Biochemist: The target is the tail terminator protein, with this sequence: MSVDPADLVSSLAQHLDDLEFGFYRPTGPYPTDLDRPAVTLGKLPQNITSAVAINHYLTDPDVFTVEHNPLHLVQLLFREPGPDPRPVLRSERRAFRLLHTLTSGSWPGGVSPLSVTFSHAAPADPDDDGNWTKAANYHIRLNPGD

The binder is an antibody Fv, numbered sequentially along each chain, and starts as: VH: QVQLQESGPGLVKPSETLSLTCTVSGFSVSNYVWHWVRQAPGKGLEWLGVINAGEPPKYNTPFTSRLTISVDTSKNQFSLKLSSVTAADTAVYYCARTDSGALLHWGQGTLVTVSS VL: EIVLTQSPDFQSVTPKEKVTITCRASQSRGADLHWYQQKPDQSPKLLIKHATELESGIPSRFSGSGSGTDFTLTINSLEAEDAATYYCQQRLNIRLTFGQGTKLEIK

Predicted complex (target, then binder):
């Protein structure tokens, strides 16, 4: 059984909120006075500078066992204010410490990862508003029978 | 299946340190956020503090000078120490795990009595 | 600091009645409020998360409503086993607070 990518990204967003990495709200407007990054699905918010957007971009179509250990590829796109890239590097590193694991778990919404592993990242990239973005890609392997 | 189990002495003398451990099975203690909550006999729930492994703990304001929460990843445990206890610290102590901003998994609780 | 005030503190109730319990937050919480049931000598049990979301395994006679500062837990057609103390809880900046509790007793 495969988990719907929409449920996967929602579950990951709530998990990041539970870990106090950022703030996630499934529906409705985000507060503007957050003390940690906004966690959003798909797109970085226009009116909150410190944020991370979650994007699912691939489910592995190949399965080697009857049980199926589906692999999901997800990108986290971080943004933090400037003038230099250090804040966005710290945000990415903190997310890595909280997410990278070879141990199984359970996320809100019933998603059960076997592992969450960092794959690779792009270099930090400045924008014209004095902010910096950084994309980091994760592999999320799920328990069979989810 | 997630289980949390509090352990420690049930009786502590006034002015000494109350020390409790929560043993976690089913989940890695490093992957989640963990709380201590207590309940004095006949009273409501009182949040004590929280820890996320690798980050500083946070404590409820009245306890900041007396409370220490720590994690032992090698034993998959987290612990509480409350110094300079009085009879007011007599309570059932619970460990618990955050899920969706709430406390979904709770230990069974352990009574600690502070008495001469 | 967020203060949660529940009403009533206690209520004597009759089986099959509809029961409501309220929780008022000192500041707006959106939908970030949760409800627990605690029976004597047991750990609290999560009933409702995010104001309205029934936790898996909880009977459908329980429901939650409200947003902002005013929240309600409803037990539709109370059963004898629902005699317990009920707490609301919120989280802000990793810190939790609980309401003072509402005790329901069966007549």
């Amino acid at each position: 059984m495969s988990v719907d990518p929409a449920d996967l990204v929602s579950s990951l967003a709530q998990h990041l909120d539970d870990l106090e990495f950022g703030f996630y709200r499934p529906t409705g407007p985000y507060p503007t006075d957050l003390d940690r990054p906004a966690v959003t699905l798909g797109k970085l918010p226009q009116n909150i500078t410190s944020a991370v957007a979650i994007n699912h971009y691939l489910t592995d179509p190949d399965v080697f066992t009857v049980e199926h250990n589906p692999l999901h590829l997800v990108q986290l796109l971080f943004r933090e204010p400037g003038p230099d890239p250090r804040p966005v590097l710290r945000s990415e590193r903190r997310a890595f410490r909280l997410l990278h694991t070879l141990t199984s778990g359970s996320w809100p919404g019933g998603v059960s990862p076997l592992s969450v592993t960092f794959s690779h990242a792009a270099p930090a990239d400045p924008d014209d508003d004095g902010n910096w973005t950084k994309a980091a890609n994760y592999h999320i392997r799920l328990n069979p029978g989810d | 299946q997630v289980q949390l189990q509090e352990s420690g002495p049930g009786l502590v003398k006034p002015s000494e340190t109350l020390s409790l451990t929560c043993t976690v099975s089913g989940f890695s203690v490093s992957n989640y956020v963990w709380h201590w909550v207590r309940q004095a006999p006949g009273k409501g729930l009182e949040w004590l503090g929280v820890i996320n492994a690798g980050e500083p703990p946070k404590y409820n304001t009245p306890f900041t000078s007396r409370l220490t929460i720590s994690v032992d990843t090698s034993k998959n445990q987290f612990s509480l120490k409350l110094s300079s206890v009085t009879a007011a610290d007599t309570a059932v102590y619970y460990c618990a795990r955050t899920d969706s901003g709430a406390l979904l998994h709770w230990g069974q609780g352990t009574l600690v009595t502070v008495s001469s | 600091e967020i203060v949660l005030t529940q009403s009533p503190d206690f209520q004597s109730v009759t089986p099959k009645e509809k029961v409501t319990i309220t929780c008022r937050a000192s500041q707006s919480r959106g939908a970030d409020l949760h409800w627990y049931q605690q029976k004597p000598d047991q750990s609290p049990k999560l009933l409702i998360k995010h104001a309205t979301e029934l936790e898996s395994g909880i009977p459908s006679r329980f429901s939650g409503s409200g947003s902002g500062t005013d929240f309600t837990l409803t037990i539709n057609s109370l059963e004898a086993e629902d005699a317990a103390t009920y707490y609301c809880q919120q989280r802000l900046n990793i810190r939790l607070t609980f309401g003072q509790g509402t005790k329901l007793e069966i007549k």

Where do they meet?

Structural biologist: The structures and effects here all come from computational prediction, with nothing measured. The antibody covers the target helix carrying Asp17, Asp18 and Leu19, and the following loop, with Glu20, Arg25 and Arg36. The heavy chain also reaches a second target helix around Arg94 and the loop from Thr101 to Pro108.

Biochemist: What does heavy-chain Thr98Ser do?

Structural biologist: Thr98, in CDR-H3, rests against target Asp18. Predicted affinity decreases sharply with serine, so the start remains the running best. The mutant cannot be placed reliably on the target, leaving lost methyl packing as only a guess at the cause.

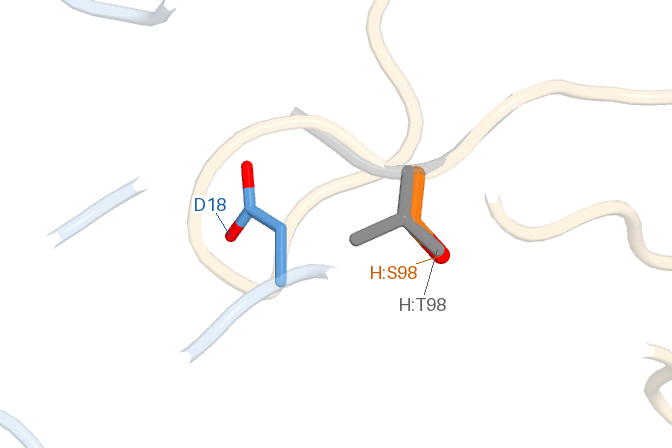
Heavy-chain Thr98Ser overlaid on the earlier pose near target Asp18, with the old side chain gray, the new one orange and target residues blue. In every panel, a dashed line is a polar contact in that particular model; the text follows the consensus of the predictions, so the two can differ.

Biochemist: And light-chain Ile94Leu?

Structural biologist: Ile94, in CDR-L3, lies against target Glu20. Leucine is predicted to be severely damaging and is dropped. No trustworthy arrangement emerges, but since these residues are isomers, side-chain shape may matter here.

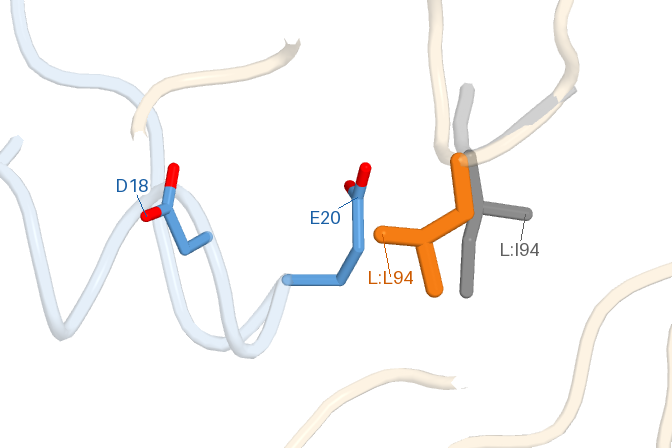
Light-chain Ile94Leu overlaid on the earlier pose, with target Asp18 and Glu20.

Biochemist: What about heavy-chain Thr98Asn with light-chain Arg91His?

Structural biologist: Thr98 touches target Asp18. Arg91, in CDR-L3, forms salt bridges with target Asp17 and Glu20 and hydrogen-bonds to the Asp17 backbone, though it sits near target Arg36. The pair is expected to reduce affinity greatly, and neither is kept. Again the placement is uncertain. Shorter, mostly neutral histidine would probably lose those salt bridges, but either mutation could be responsible.

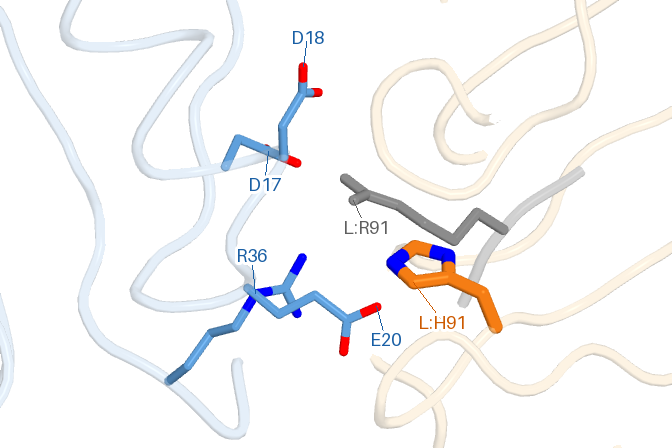
Light-chain Arg91His with target Asp17, Asp18, Glu20 and Arg36.

Biochemist: How does heavy-chain Val33Ala fare?

Structural biologist: Val33, in CDR-H1, leans on target Leu19. Predicted affinity increases greatly, making this the running best. Alanine only grazes target Asp18 and Leu19. Elsewhere, heavy-chain Glu55 meets target Leu98 and light-chain Asn93 hydrogen-bonds to the target Asp35 backbone, although light-chain Arg29 nears target Arg25. A smaller side chain may let the antibody settle more comfortably against the helix.

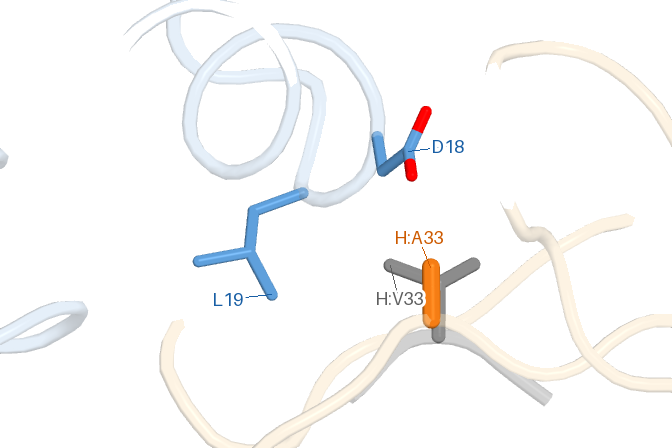
Heavy-chain Val33Ala with target Asp18 and Leu19.

Biochemist: And heavy-chain Gly54Val?

Structural biologist: Gly54, in CDR-H2, scarcely reaches target Arg97 and Leu98. Valine is expected to enhance affinity and joins the running best. It nestles against both residues, while heavy-chain Glu55 gives up its Leu98 contact. The likely benefit is covering the leucine and the hydrocarbon part of the arginine.

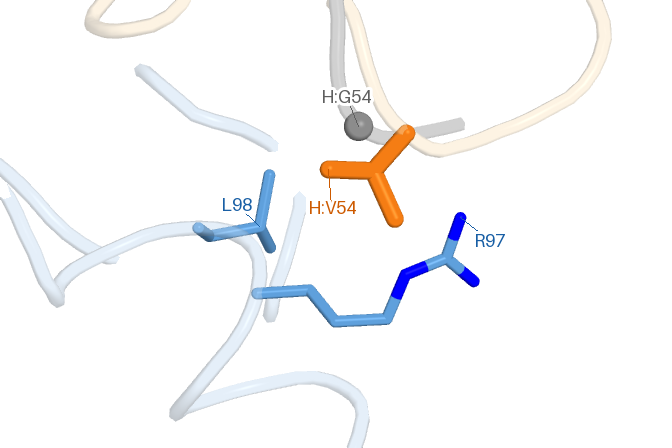
Heavy-chain Gly54Val with target Arg97 and Leu98.

Biochemist: What happens with heavy-chain Glu55Asn and Ser100Ile together?

Structural biologist: Glu55, in CDR-H2, forms a salt bridge with target Arg94. Ser100, in CDR-H3, touches target Gln14, and its backbone hydrogen-bonds to target Asp18. This mutant is expected to hurt badly and is set aside. The antibody shifts, putting Asn55 against target Glu20 and Ile100 against target Gln14, Tyr24 and Pro26. The salt bridge and backbone bond disappear, as do CDR-H1 contacts with target His15, Thr103 and Ser106. Lost charge, added bulk or both could explain it.

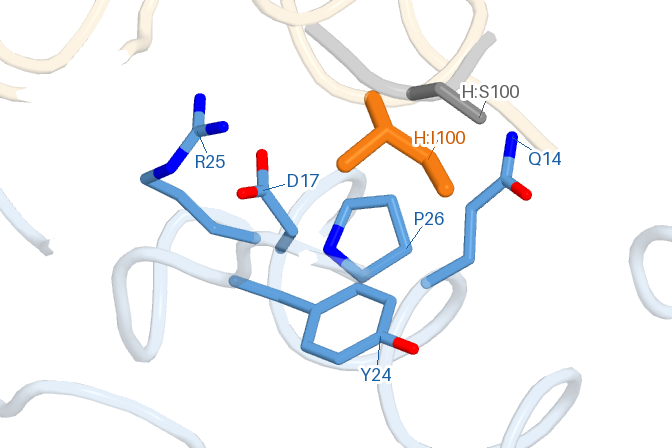
Heavy-chain Ser100Ile near target Gln14, Tyr24 and Pro26, with the earlier binder overlaid on the new pose.

Biochemist: What about light-chain Asn93Tyr?

Structural biologist: Asn93, in CDR-L3, hydrogen-bonds to the backbones of target Asp33 and Asp35. Predicted affinity is essentially unchanged, so asparagine stays. Tyrosine instead lies against target Phe23 and Leu34, and light-chain Asp32 loses its salt bridge to target Arg25. New nonpolar contact may offset the polar losses.

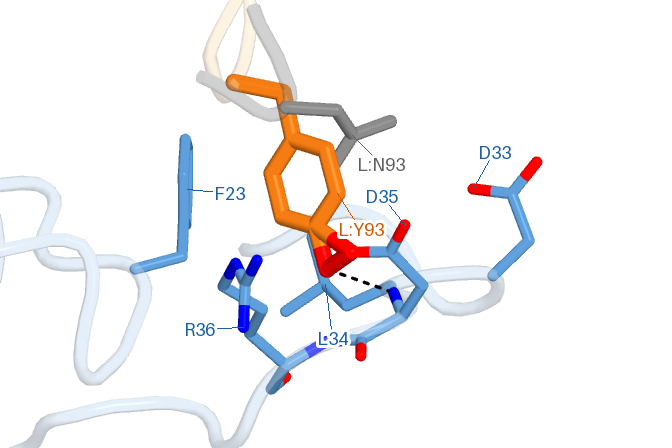
Light-chain Asn93Tyr with target Phe23, Asp33, Leu34 and Asp35.

Biochemist: And heavy-chain Phe27Tyr with Tyr32Pro, both in CDR-H1?

Structural biologist: Phe27 rests on target Ser106, while Tyr32 touches target His15 and hydrogen-bonds to the Ser106 backbone. The combination is predicted to be damaging and is not kept. Tyr27 now bonds to that backbone, and Pro32 contacts target Asp18 and Leu19. Despite gains elsewhere, heavy-chain Asn31 loses its bond to target Thr103, and CDR-L3 loses contacts with target Asp17 and Glu20. Proline may reshape the loop, though its effect is not isolated.

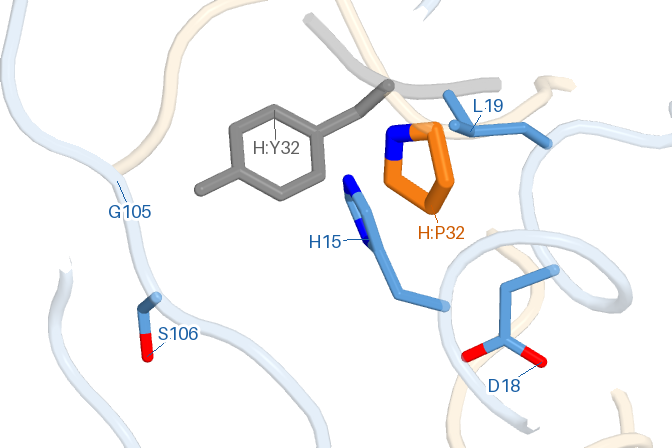
Heavy-chain Tyr32Pro with target His15, Asp18, Leu19 and Ser106.

Biochemist: What does heavy-chain Asn31Gln do?

Structural biologist: Asn31, in CDR-H1, hydrogen-bonds to target Thr101 and Thr103. Glutamine is predicted to be tolerated without real gain, so the running best stands. It touches Thr103 and bonds to its backbone, suggesting that either amide can find a partner on this loop.

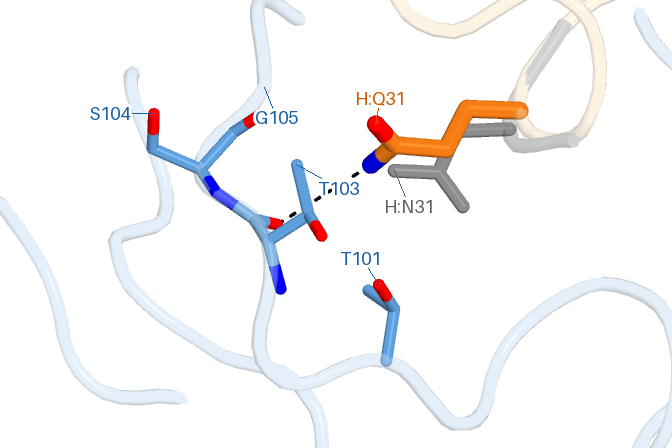
Heavy-chain Asn31Gln with target Thr101 and Thr103.

Biochemist: How about heavy-chain Val50Thr with Ser100Leu?

Structural biologist: Val50, in CDR-H2, sits against target Glu20, and Ser100 contacts target Gln14 and Asp18. Predicted affinity decreases, and both mutations are dropped. Thr50 still touches Glu20, while Leu100 keeps serine's contacts and adds target Asp17 and Arg25. However, the antibody moves, and CDR-H1 loses contacts with target His15, Thr103 and Ser106. Both mutants with a bulky residue at heavy-chain 100 shift, which suggests crowding, but each carries another mutation.

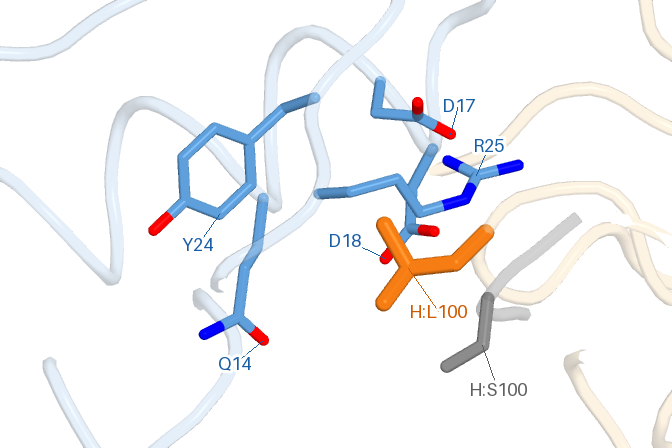
Heavy-chain Ser100Leu near target Gln14, Asp17, Asp18 and Arg25, with the earlier binder overlaid on the new pose.

Biochemist: And heavy-chain Ala33Val with light-chain Arg29Tyr?

Structural biologist: In the running best, Ala33 rests on target Leu19, and Arg29, in CDR-L1, lies near the similarly charged target Arg25. A large decrease in affinity is predicted, so both stay as they were. Valine presses against target Asp18, Leu19 and Glu20, tyrosine hardly reaches the target, and light-chain Asn93 loses its bonds to the target backbone. Given the earlier comparison of valine with alanine alone, valine is the likelier cause.

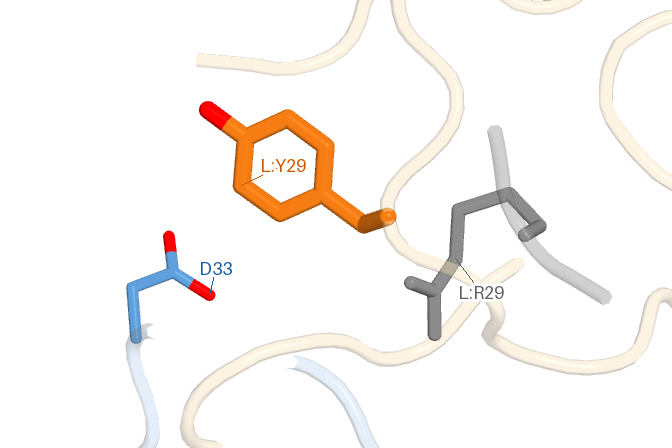
Light-chain Arg29Tyr near target Asp33, with the earlier binder overlaid on the new pose.

Biochemist: What happens with light-chain Asn93Lys?

Structural biologist: Asn93 holds the target backbone at Asp33 and Asp35. Lysine is expected neither to help nor to hurt, and is not adopted. It touches both residues and forms a salt bridge with Asp33, but loses the Asp35 hydrogen bond. The exchange appears to be roughly even.

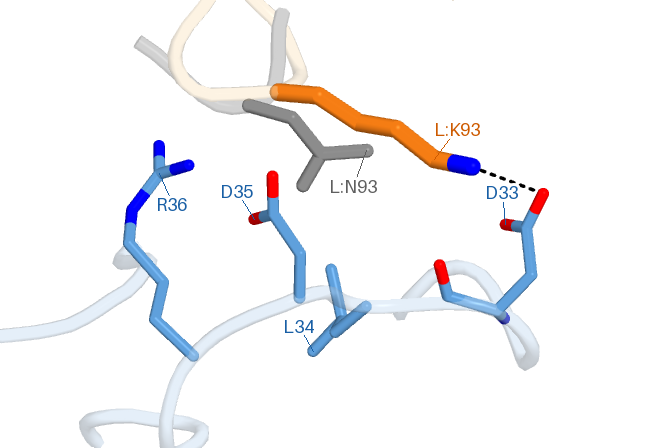
Light-chain Asn93Lys with target Asp33, Leu34, Asp35 and Arg36.

Biochemist: What about heavy-chain Thr98Lys with light-chain Arg29Ile?

Structural biologist: Thr98 still lies against target Asp18, and Arg29 near target Arg25. The pair is predicted to be advantageous and becomes the running best. Lysine keeps the Asp18 contact, forms salt bridges with target Asp17 and Glu20 and bonds to the Asp17 backbone, despite nearby target Arg36. Isoleucine only brushes Arg25. The light chain gains contacts with target Phe23 and Tyr24, while losing bonds to the target backbone at Asp17, Asp33 and Asp35. Better charge pairing and reduced repulsion are both plausible, and their shares cannot be separated.

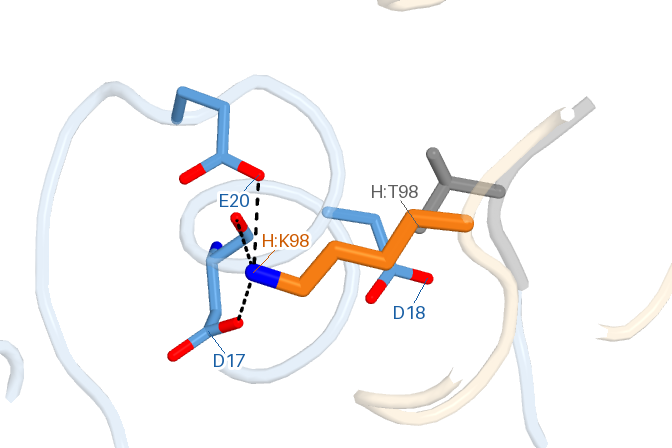
Heavy-chain Thr98Lys with target Asp17, Asp18 and Glu20.

Biochemist: And light-chain Ala31Arg with Asn93Ser?

Structural biologist: Ala31, in CDR-L1, has no consistent target contact, and Asn93 now only skims target Asp35 and Arg36. Predicted affinity stays about level, so neither mutation is kept. Serine hydrogen-bonds to Asp35, while the new arginine finds no stable partner. Both positions seem to contribute little here.

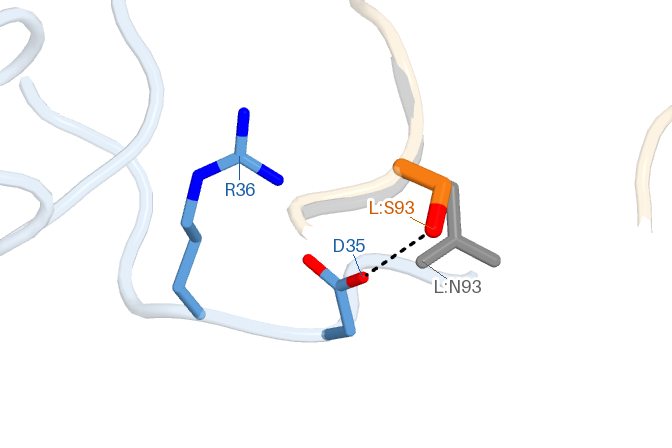
Light-chain Asn93Ser with target Asp35 and Arg36.

Biochemist: Which design ranks highest overall?

Structural biologist: The one carrying heavy-chain Val33Ala, Gly54Val and Thr98Lys with light-chain Arg29Ile. Its modelled interface is confident, and its predicted affinity is far above the start's.

Its sequence is: VH: QVQLQESGPGLVKPSETLSLTCTVSGFSVSNYAWHWVRQAPGKGLEWLGVINAVEPPKYNTPFTSRLTISVDTSKNQFSLKLSSVTAADTAVYYCARKDSGALLHWGQGTLVTVSS VL: EIVLTQSPDFQSVTPKEKVTITCRASQSIGADLHWYQQKPDQSPKLLIKHATELESGIPSRFSGSGSGTDFTLTINSLEAEDAATYYCQQRLNIRLTFGQGTKLEIK

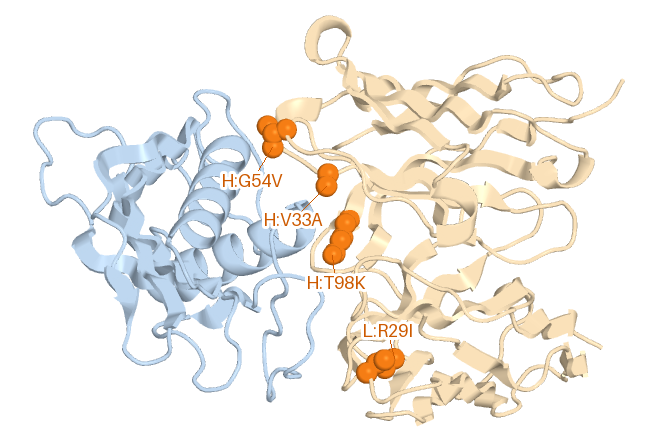
The whole final complex, with the target pale blue, the binder pale orange and side chains that differ from the start as orange spheres.

Biochemist: So what does this target want from a binder?

Structural biologist: The predictions favor positive charge facing target Asp17 and Glu20, supplied by heavy-chain Lys98 and light-chain Arg91, with the backbone of heavy-chain Ser100 and Gly101 holding target Asp18. The clearest gains come from a small side chain at heavy-chain 33, beside target Leu19, and a nonpolar one at heavy-chain 54, over target Arg97 and Leu98. The favored design also keeps light-chain Ile94 against target Glu20, heavy-chain Tyr32 against target His15 and heavy-chain Glu55 paired with target Arg94. Light-chain 93 accepts varied chemistry, and heavy-chain 31 takes either amide.

They disfavor valine at heavy-chain 33 and, at least in the starting design, serine at heavy-chain 98 and leucine at light-chain 94. More tentatively, because the evidence comes from paired mutations, they argue against bulk at heavy-chain 100, proline at heavy-chain 32, and removing the charge of heavy-chain Glu55 or light-chain Arg91.